The starting design was a 124-residue nanobody set against a bacterial antibiotic biosynthesis monooxygenase, with its CDR2 and CDR3 loops resting on a largely helical surface. All structures and binding effects described here came from computation rather than measurement.

Target sequence: MGATDPVVVLAHWHTTDDALDTVLAQIAALRPQSLAEPGCLDYQAFQSVLDPTHLVLVEHYRDAAALDEHLASPHYQELVMGRVRPLLTDRQVELLAPAPTS

Starting nanobody: EVQLVESGGGVVQPGRSLRLSCAASGFTLSYFVSHWVRQAPGKGLEWIGNILLAGTTYYNPSLKSLVTISRDDSTNTLYLQMNSLRAEDTAIYYCAKSDDPVFSSSSLKFFDYWGKGTLVTVSS

In silico complex, binder last:
């Protein structure tokens, strides 16, 4: 994967029944601020049908530098690191490349 | 297995420069945020700075003029360049890995892996 290739982030966030509404509120605040970043191409959040406390974020960035800008952003630091992360019981993040086009 | 091994420490005279290395194995540095942290004798941990996935760097404002972080992806090695060293820069220097980016000393609890550290003593 080259440095200029688009990056897809698949983030699994696991929380608790008690914290779920708070985490959902932070995602609602995160999305418009993330989409305002020049390099954030898409930002979607989904909730597992089988486990409502398991959330999946699917994020698209123009390239790795755009992802760096997202991770350093005030909204990521305040909302993700400051508010969401302490409420998670587990977290997995995968970096994916889009499939090649012919 | 994830390992971080710092090297390059030692005794240096005030005013001199020193470059520390952190050799990483078991993971690719450019897929994670990498950090340098130090602990002076009898003091708490102090965040020095980080380098993000694409190579963007951020520094502790109090150290920004003295330090430069770089990464060589071909050798999977992280570097800390320190200039104009002073006695107060005497410390054990650590590299650290986290899934979550750390931008201040208040977030150091999120580091997953730490090296054993390398001692830098600034003395005549």
């Amino acid at each position: 994967m080259g440095a200029t290739d688009p990056v897809v982030v698949l983030a699994h966030w696991h929380t608790t029944d008690d914290a779920l509404d708070t985490v959902l509120a932070q995602i609602a605040a995160l999305r418009p601020q993330s989409l305002a970043e020049p390099g954030c191409l898409d930002y979607q959040a989904f909730q597992s049908v089988l486990d409502p406390t398991h959330l999946v974020l699917v994020e698209h960035y123009r390239d790795a530098a755009a992802l760096d800008e997202h991770l350093a952003s005030p909204h990521y630091q305040e909302l993700v690191m400051g508010r969401v992360r302490p409420l998670l019981t587990d977290r997995q993040v995968e970096l994916l490349a889009p499939a090649p086009t012919s | 297995e994830v390992q971080l091994v710092e090297s390059g420490g030692g005794v240096v005279q005030p005013g001199r420069s020193l470059r520390l290395s952190c050799a990483a194995s078991g993971f690719t540095l450019s897929y994670f945020v990498s950090h340098w942290v130090r602990q002076a004798p009898g003091k708490g941990l102090e965040w020095i700075g980080n380098i993000l996935l694409a190579g963007t760097t951020y520094y502790n404002p109090s150290l920004k003029s003295l330090v430069t972080i770089s990464r060589d992806d071909s050798t999977n090695t992280l570097y800390l360049q320190m200039n104009s060293l002073r006695a107060e820069d005497t410390a054990i220097y650590y590299c650290a890995k986290s899934d979550d980016p750390v931008f201040s000393s208040s977030s150091l609890k999120f580091f997953d892996y730490w090296g054993k550290g390398t001692l830098v003593t600034v003395s005549s």

Residues are numbered sequentially along each chain, not by an antibody scheme. In CDR2, L52, L53, A54 and T56 gathered around the target's D68, while Y58 lay against target A72. In CDR3, D100 formed salt bridges with target R85 and R91, and P101, F103 and F110 covered parts of the target between L71 and R85.

## Step 1: Position 52

With the starting design as the baseline, L to N at position 52 sharply lowered predicted affinity. The leucine had rested against target D68, but the variant could not be placed reliably, so its contacts offered no explanation. The starting design remained the current lead.

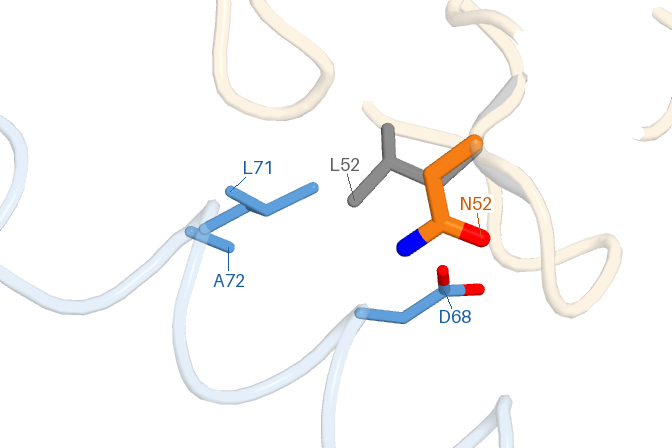
L to N at position 52 is overlaid on the earlier pose, with the old side chain gray, the new one orange, and target D68, L71 and A72 blue. Each close-up shows one of several predicted models, with close polar atoms joined by dashes; a bond that most other predictions lack is treated as absent in the text.

## Step 2: Positions 102 and 104

The variant with V to F at position 102 and S to T at position 104 was predicted to bind better. Neither original residue had made steady contact. F102 now reached target V9, L67, L71, V93 and L95, and its backbone hydrogen-bonded to Y76. T104 lay against target Y76 and hydrogen-bonded to Q77.

The pose shifted, sacrificing some CDR3 packing but adding backbone hydrogen bonds from G55 and T56 to target D68. Burying a ring among aliphatic side chains probably helped, although neither replacement was tested alone. This variant became the current lead.

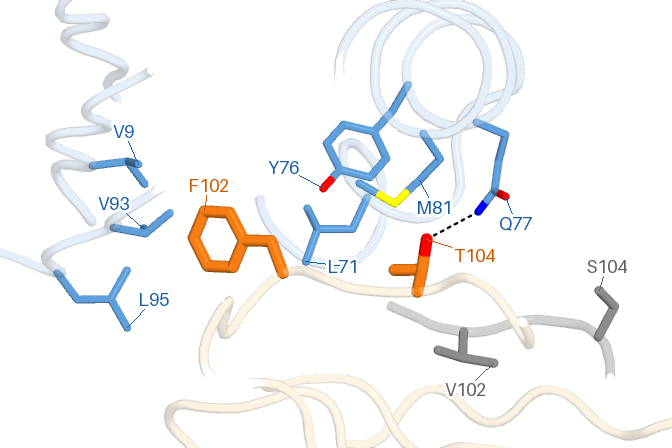
V to F at position 102 and S to T at position 104 appear near target V9, L71, Y76, Q77, V93 and L95, with the old binder overlaid on the new pose.

## Step 3: Positions 52 and 102

All told, the variant with L to H at position 52 and F to L at position 102 bound more weakly in the model. H52 kept target D68 and L71 but lost A72, while L102 reached the same partners as the phenylalanine. Binder T56 lost part of its hold on D68, and D100 its salt bridge to target R85. Either replacement could have been responsible, and neither was kept.

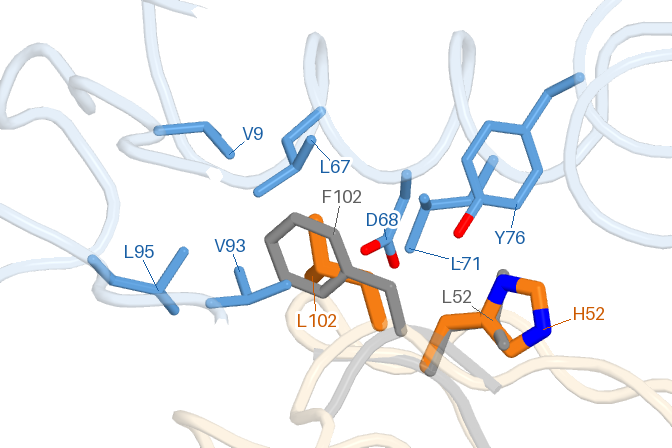
L to H at position 52 and F to L at position 102 are shown with target V9, L67, D68, L71, Y76, V93 and L95.

## Step 4: Positions 53 and 55

For L to N at position 53 with G to M at position 55, the model expected binding to fall steeply. Both backbone hydrogen bonds to target D68 survived, though binder Y31 lost one to target M1. Glycine permits turns that other residues resist, so methionine may have strained the loop, but losing the leucine could also have mattered. The pair was dropped.

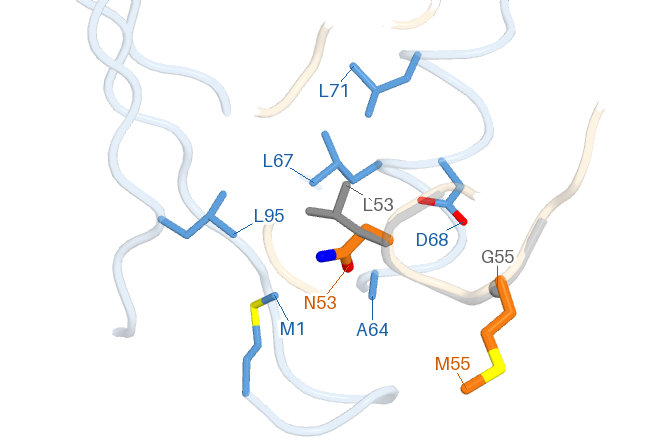
L to N at position 53 and G to M at position 55 are shown near target M1, A64, L67 and D68.

## Step 5: Position 58

With Y to F at position 58, the binder was predicted to grip the target better. Both rings lay against target A72 and differed only by a hydroxyl, suggesting that a polar group was unhelpful beside this small nonpolar residue. F58 joined the current lead.

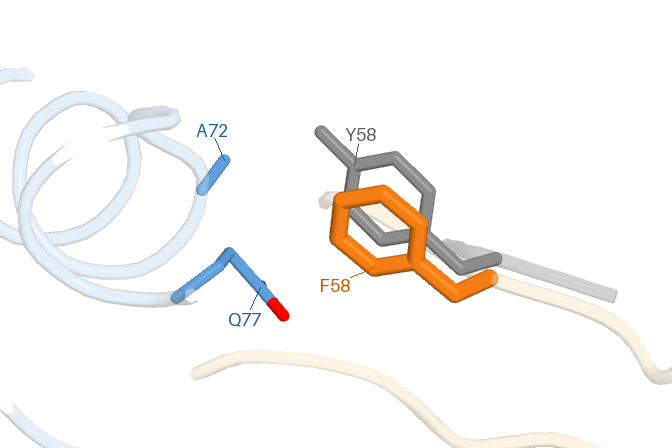
Y to F at position 58 is shown beside target A72 and Q77.

## Step 6: Position 31

Relative to the current lead, Y to P at position 31 lowered predicted affinity. This CDR1 tyrosine had covered target M1 and L95, whereas proline only grazed L95. The cost may have come from lost packing or from proline's restriction of the backbone. Y31 stayed.

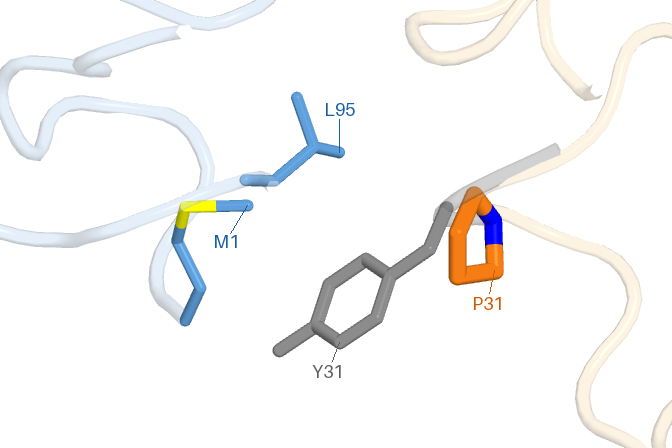
Y to P at position 31 is shown with target M1 and L95.

## Step 7: Positions 31 and 103

Combining Y to P at position 31 with F to P at position 103 gave much worse predicted binding. P31 touched target M1 but not L95, and P103 traded the ring's contact with target M81 for a backbone hydrogen bond to R85. The binder shifted, gaining contacts through L53 and D99 but separating D100 from target R85 and F102 from target V9. The second proline apparently compounded the first, and both were discarded.

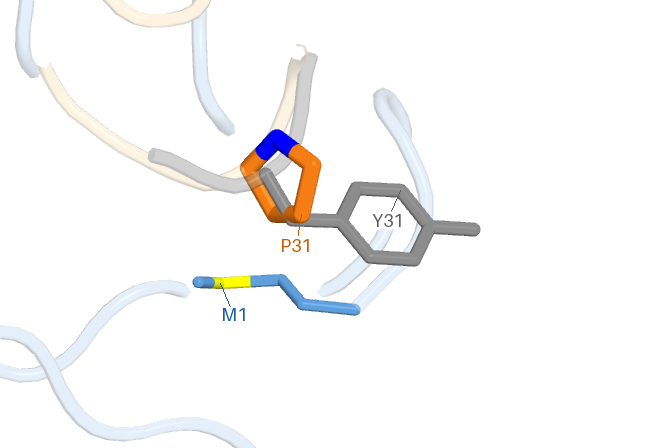
Y to P at position 31 appears near target M1, with the old binder overlaid on the new pose.

## Step 8: Positions 31 and 108

Overall, the variant with Y to P at position 31 and L to K at position 108 was computed to bind far more weakly. Binder L108 had made no lasting target contact, yet the loss exceeded that from P31 alone. The leucine may have supported the shape of CDR3, but no dependable pose emerged to show this. The current lead stood.

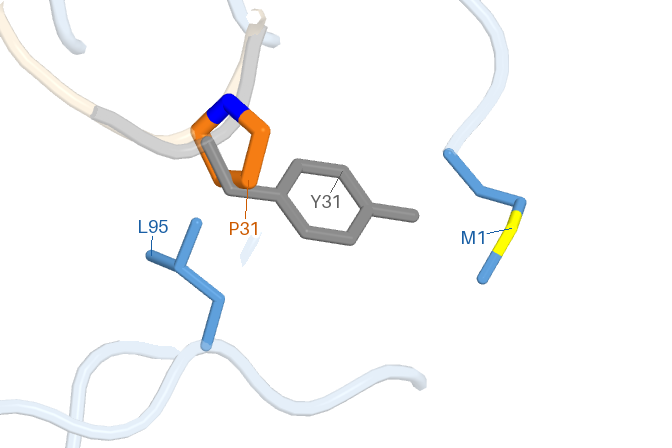
Y to P at position 31 is overlaid on the earlier pose beside target M1 and L95.

## Step 9: Positions 31 and 33

For Y to P at position 31 with V to I at position 33, binding was expected to fall sharply. P31 again only brushed target L95, and I33 just reached target L71, where valine had made no steady contact. Since this was worse than P31 alone, the extra bulk may have crowded the binder's loops. Neither replacement was retained.

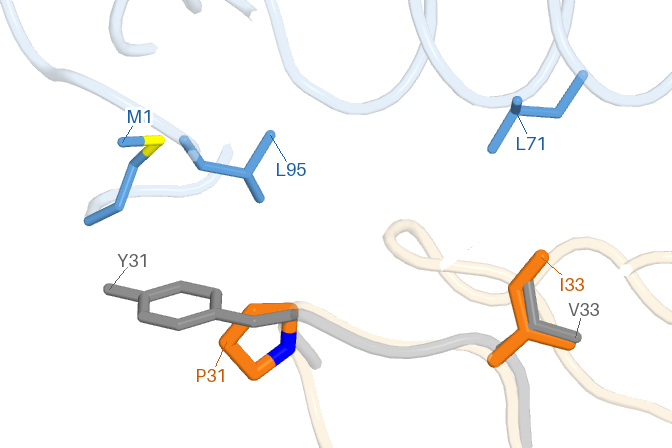
Y to P at position 31 and V to I at position 33 are shown with target M1, L71 and L95.

## Step 10: Positions 30 and 110

With S to G at position 30 and F to Y at position 110, the modelled grip stayed about the same. Position 30 still made no steady contact, and Y110 lay against target R85 as phenylalanine had, consistent with either ring suiting arginine's flat surface. A hydrogen bond from T104 to target Q77 appeared without evident benefit, and the current lead was unchanged.

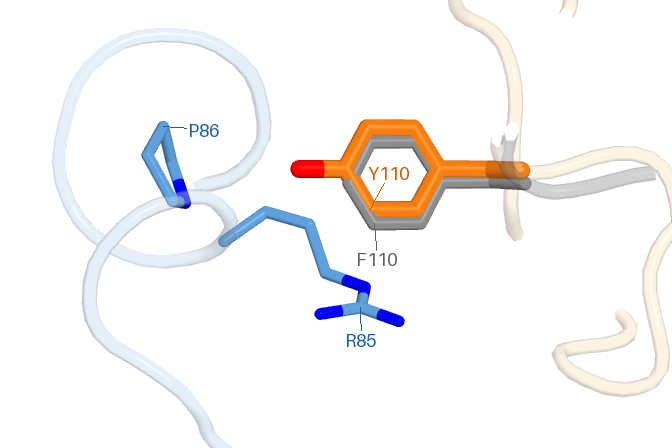
F to Y at position 110 is shown beside target R85 and P86.

## Step 11: Positions 103 and 105

Against the current lead, F to P at position 103 with S to T at position 105 reduced predicted affinity. Both positions lost touch with target M81, and the P103 backbone hydrogen-bonded to R85. As in step 7, the pose shifted and binder D100 lost its salt bridge to R85, hinting that proline redirected the loop. The pair was set aside.

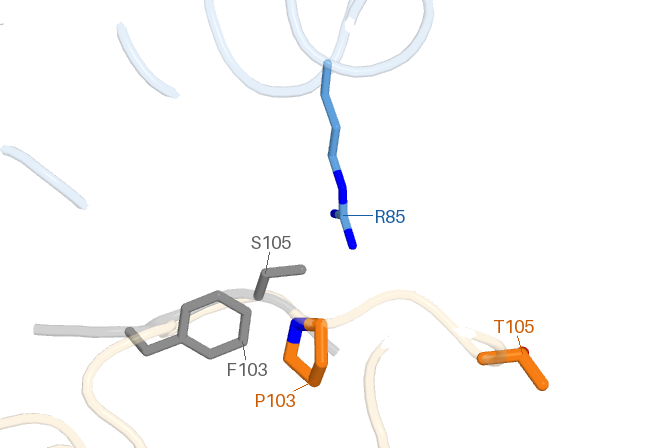
F to P at position 103 and S to T at position 105 appear near target R85, with the old binder overlaid on the new pose.

## Step 12: Positions 54 and 102

The prediction for A to R at position 54 with F to I at position 102 was much worse binding. A54 had fitted against target A64, A65 and D68, and F102 had occupied the hydrophobic patch. Arginine may have been too large, or branched isoleucine a poor substitute for the ring, but without a trustworthy pose both ideas remained conjecture. Neither was kept.

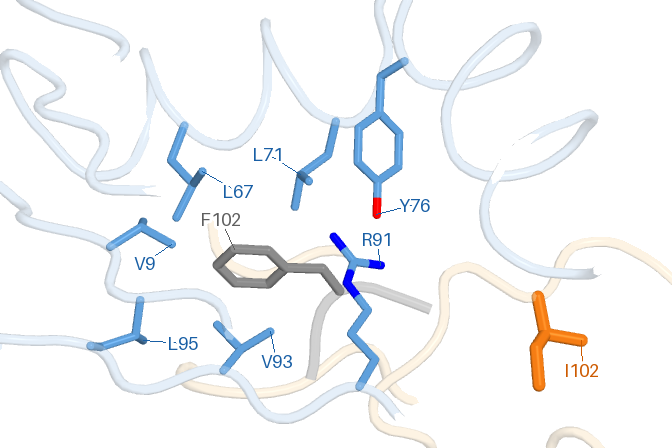
F to I at position 102 is overlaid on the earlier pose among target V9, L67, L71, Y76, V93 and L95.

## Step 13: Position 53

On balance, the variant with L to K at position 53 was predicted to bind far more weakly. Lysine preserved the backbone hydrogen bond to target D68 and added contact with L95, while binder Y31 lost target M1. Placing a charge beside a hydrophobic surface probably cost more than the contact returned. L53 stayed.

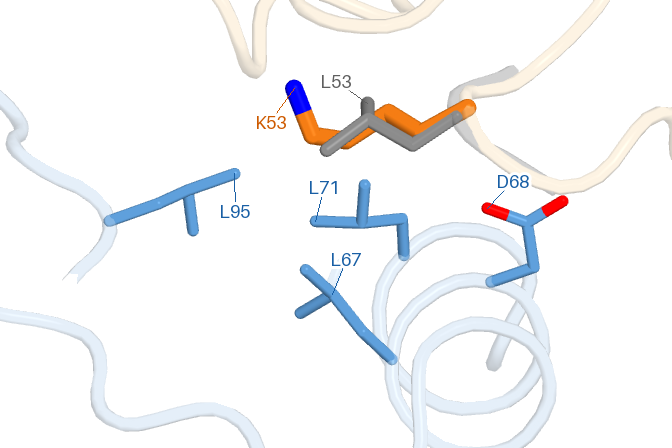
L to K at position 53 is shown with target L67, D68, L71 and L95.

## Step 14: Positions 33 and 110

For V to I at position 33 with F to Y at position 110, the model expected a large fall in binding. I33 grazed target L71, and Y110 kept only faint contact with target R85, although T104 gained contacts. Because Y110 had been tolerated in step 10 and I33 had deepened the loss in step 9, isoleucine was the likelier cause. The current lead held.

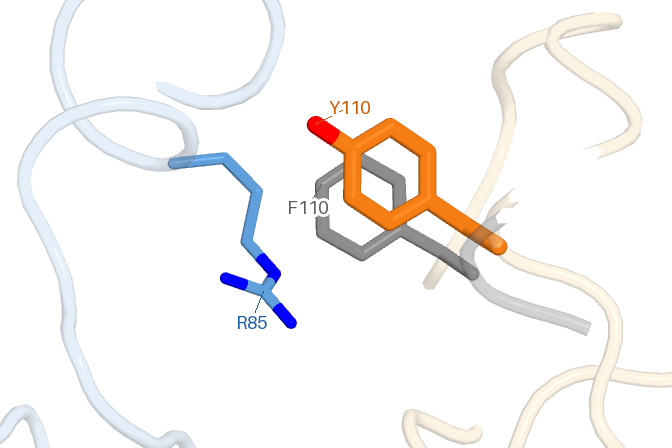
F to Y at position 110 is shown beside target R85.

## Step 15: Position 101

With P to L at position 101, the binder's predicted grip was much worse. Proline had touched target V93, whereas leucine spread across V9, L67, L71, V93 and L95. Binder F102 left target V9 and L67 and met Y76 and R91 instead. The neighbours seemed to compete for one patch, and proline's rigidity may also have helped position the ring. P101 was retained.

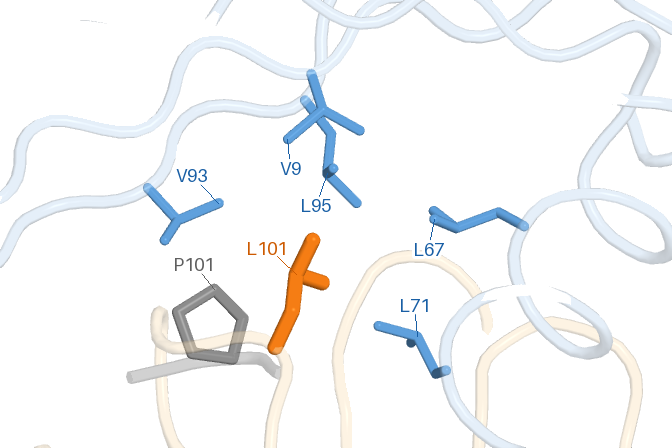
P to L at position 101 is shown among target V9, L67, L71, V93 and L95.

## Step 16: Position 53

With the current lead as the baseline, L to Q at position 53 lowered computed affinity. Glutamine kept the backbone hydrogen bond to target D68 and reached M1. The loss was smaller than with lysine, as might be expected for an uncharged polar group in nonpolar surroundings. Leucine again stayed.

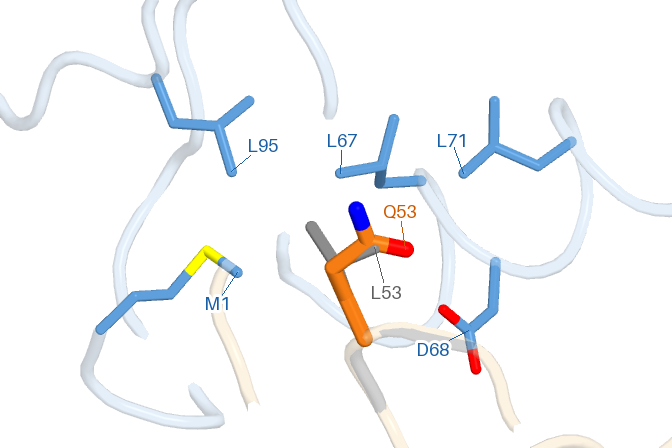
L to Q at position 53 is shown with target M1, L67, D68, L71 and L95.

## Step 17: Positions 31 and 58

The variant carrying Y to L at position 31 and F to M at position 58 was predicted to bind better. L31 gave up target M1 and only brushed L95, while M58 kept target A72. Binder S105 settled against target M81, and A54 lost target A65.

These contacts did not clearly explain the gain, and neither replacement could be credited alone. They did suggest that proline's cost at position 31 had involved more than lost packing. This variant became the current lead.

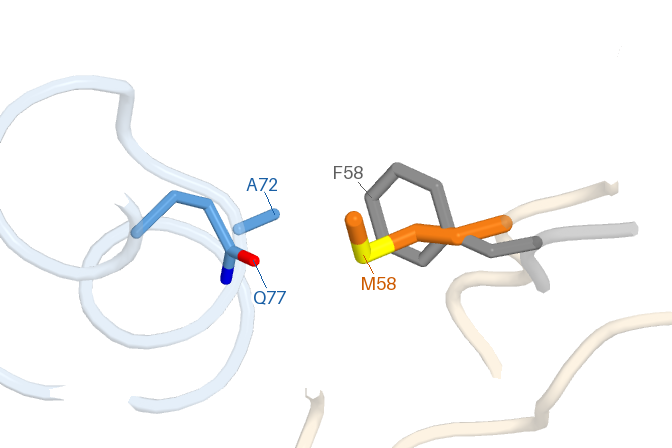
F to M at position 58 is shown beside target A72 and Q77.

## Step 18: Positions 53 and 54

All told, L to Y at position 53 with A to K at position 54 made modelled binding far weaker. Both backbone hydrogen bonds to target D68 persisted, Y53 added target L67 and L95, and K54 added target A3 and A65. Crowding or partial burial of the lysine may have outweighed the wider contact. Neither replacement was kept.

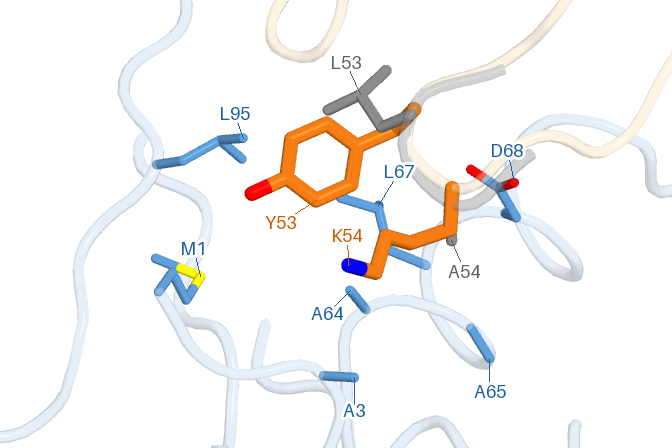
L to Y at position 53 and A to K at position 54 are shown with target A3, A64, A65, L67, D68 and L95.

## The final design and what the predictions favored

The best design came from step 17 and had a confidently modelled interface, with much better predicted binding than the start. It carried Y to L at position 31, Y to M at position 58, V to F at position 102 and S to T at position 104.

Final nanobody: EVQLVESGGGVVQPGRSLRLSCAASGFTLSLFVSHWVRQAPGKGLEWIGNILLAGTTMYNPSLKSLVTISRDDSTNTLYLQMNSLRAEDTAIYYCAKSDDPFFTSSSLKFFDYWGKGTLVTVSS

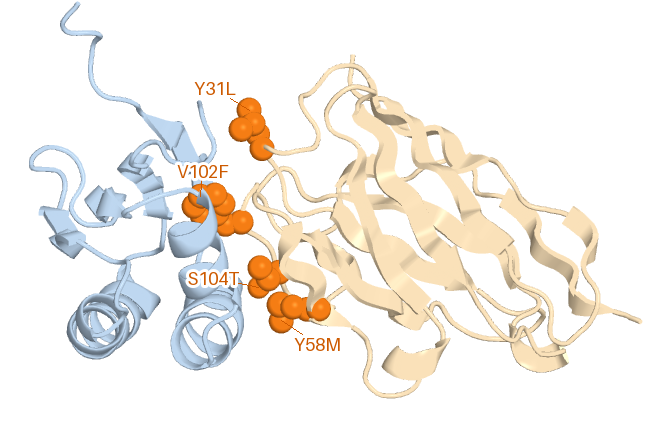
The final complex shows the target in pale blue and the binder in pale orange, with side chains that differ from the start as orange spheres.

In CDR2, the predictions favored a loop that held target D68 through the backbone of positions 53 to 56 and the T56 hydroxyl. The best design kept leucines at 52 and 53, small residues at 54 and 55, and a nonpolar side chain at 58 against target A72.

In CDR3, they favored P101 followed by an aromatic F102 on the target's hydrophobic patch of V9, L67, L71, V93 and L95. Around it, acidic D100 paired with target R85 and R91, T104 hydrogen-bonded to target Q77, and rings at 103 and 110 covered target M81 and R85.

The predictions disfavored proline at binder position 31, polar or charged residues at 52 and 53, and leucine at 101. On the less direct evidence of paired replacements, they also argued against proline at 103, lysine at 108, and added bulk at 33, 54 or 55.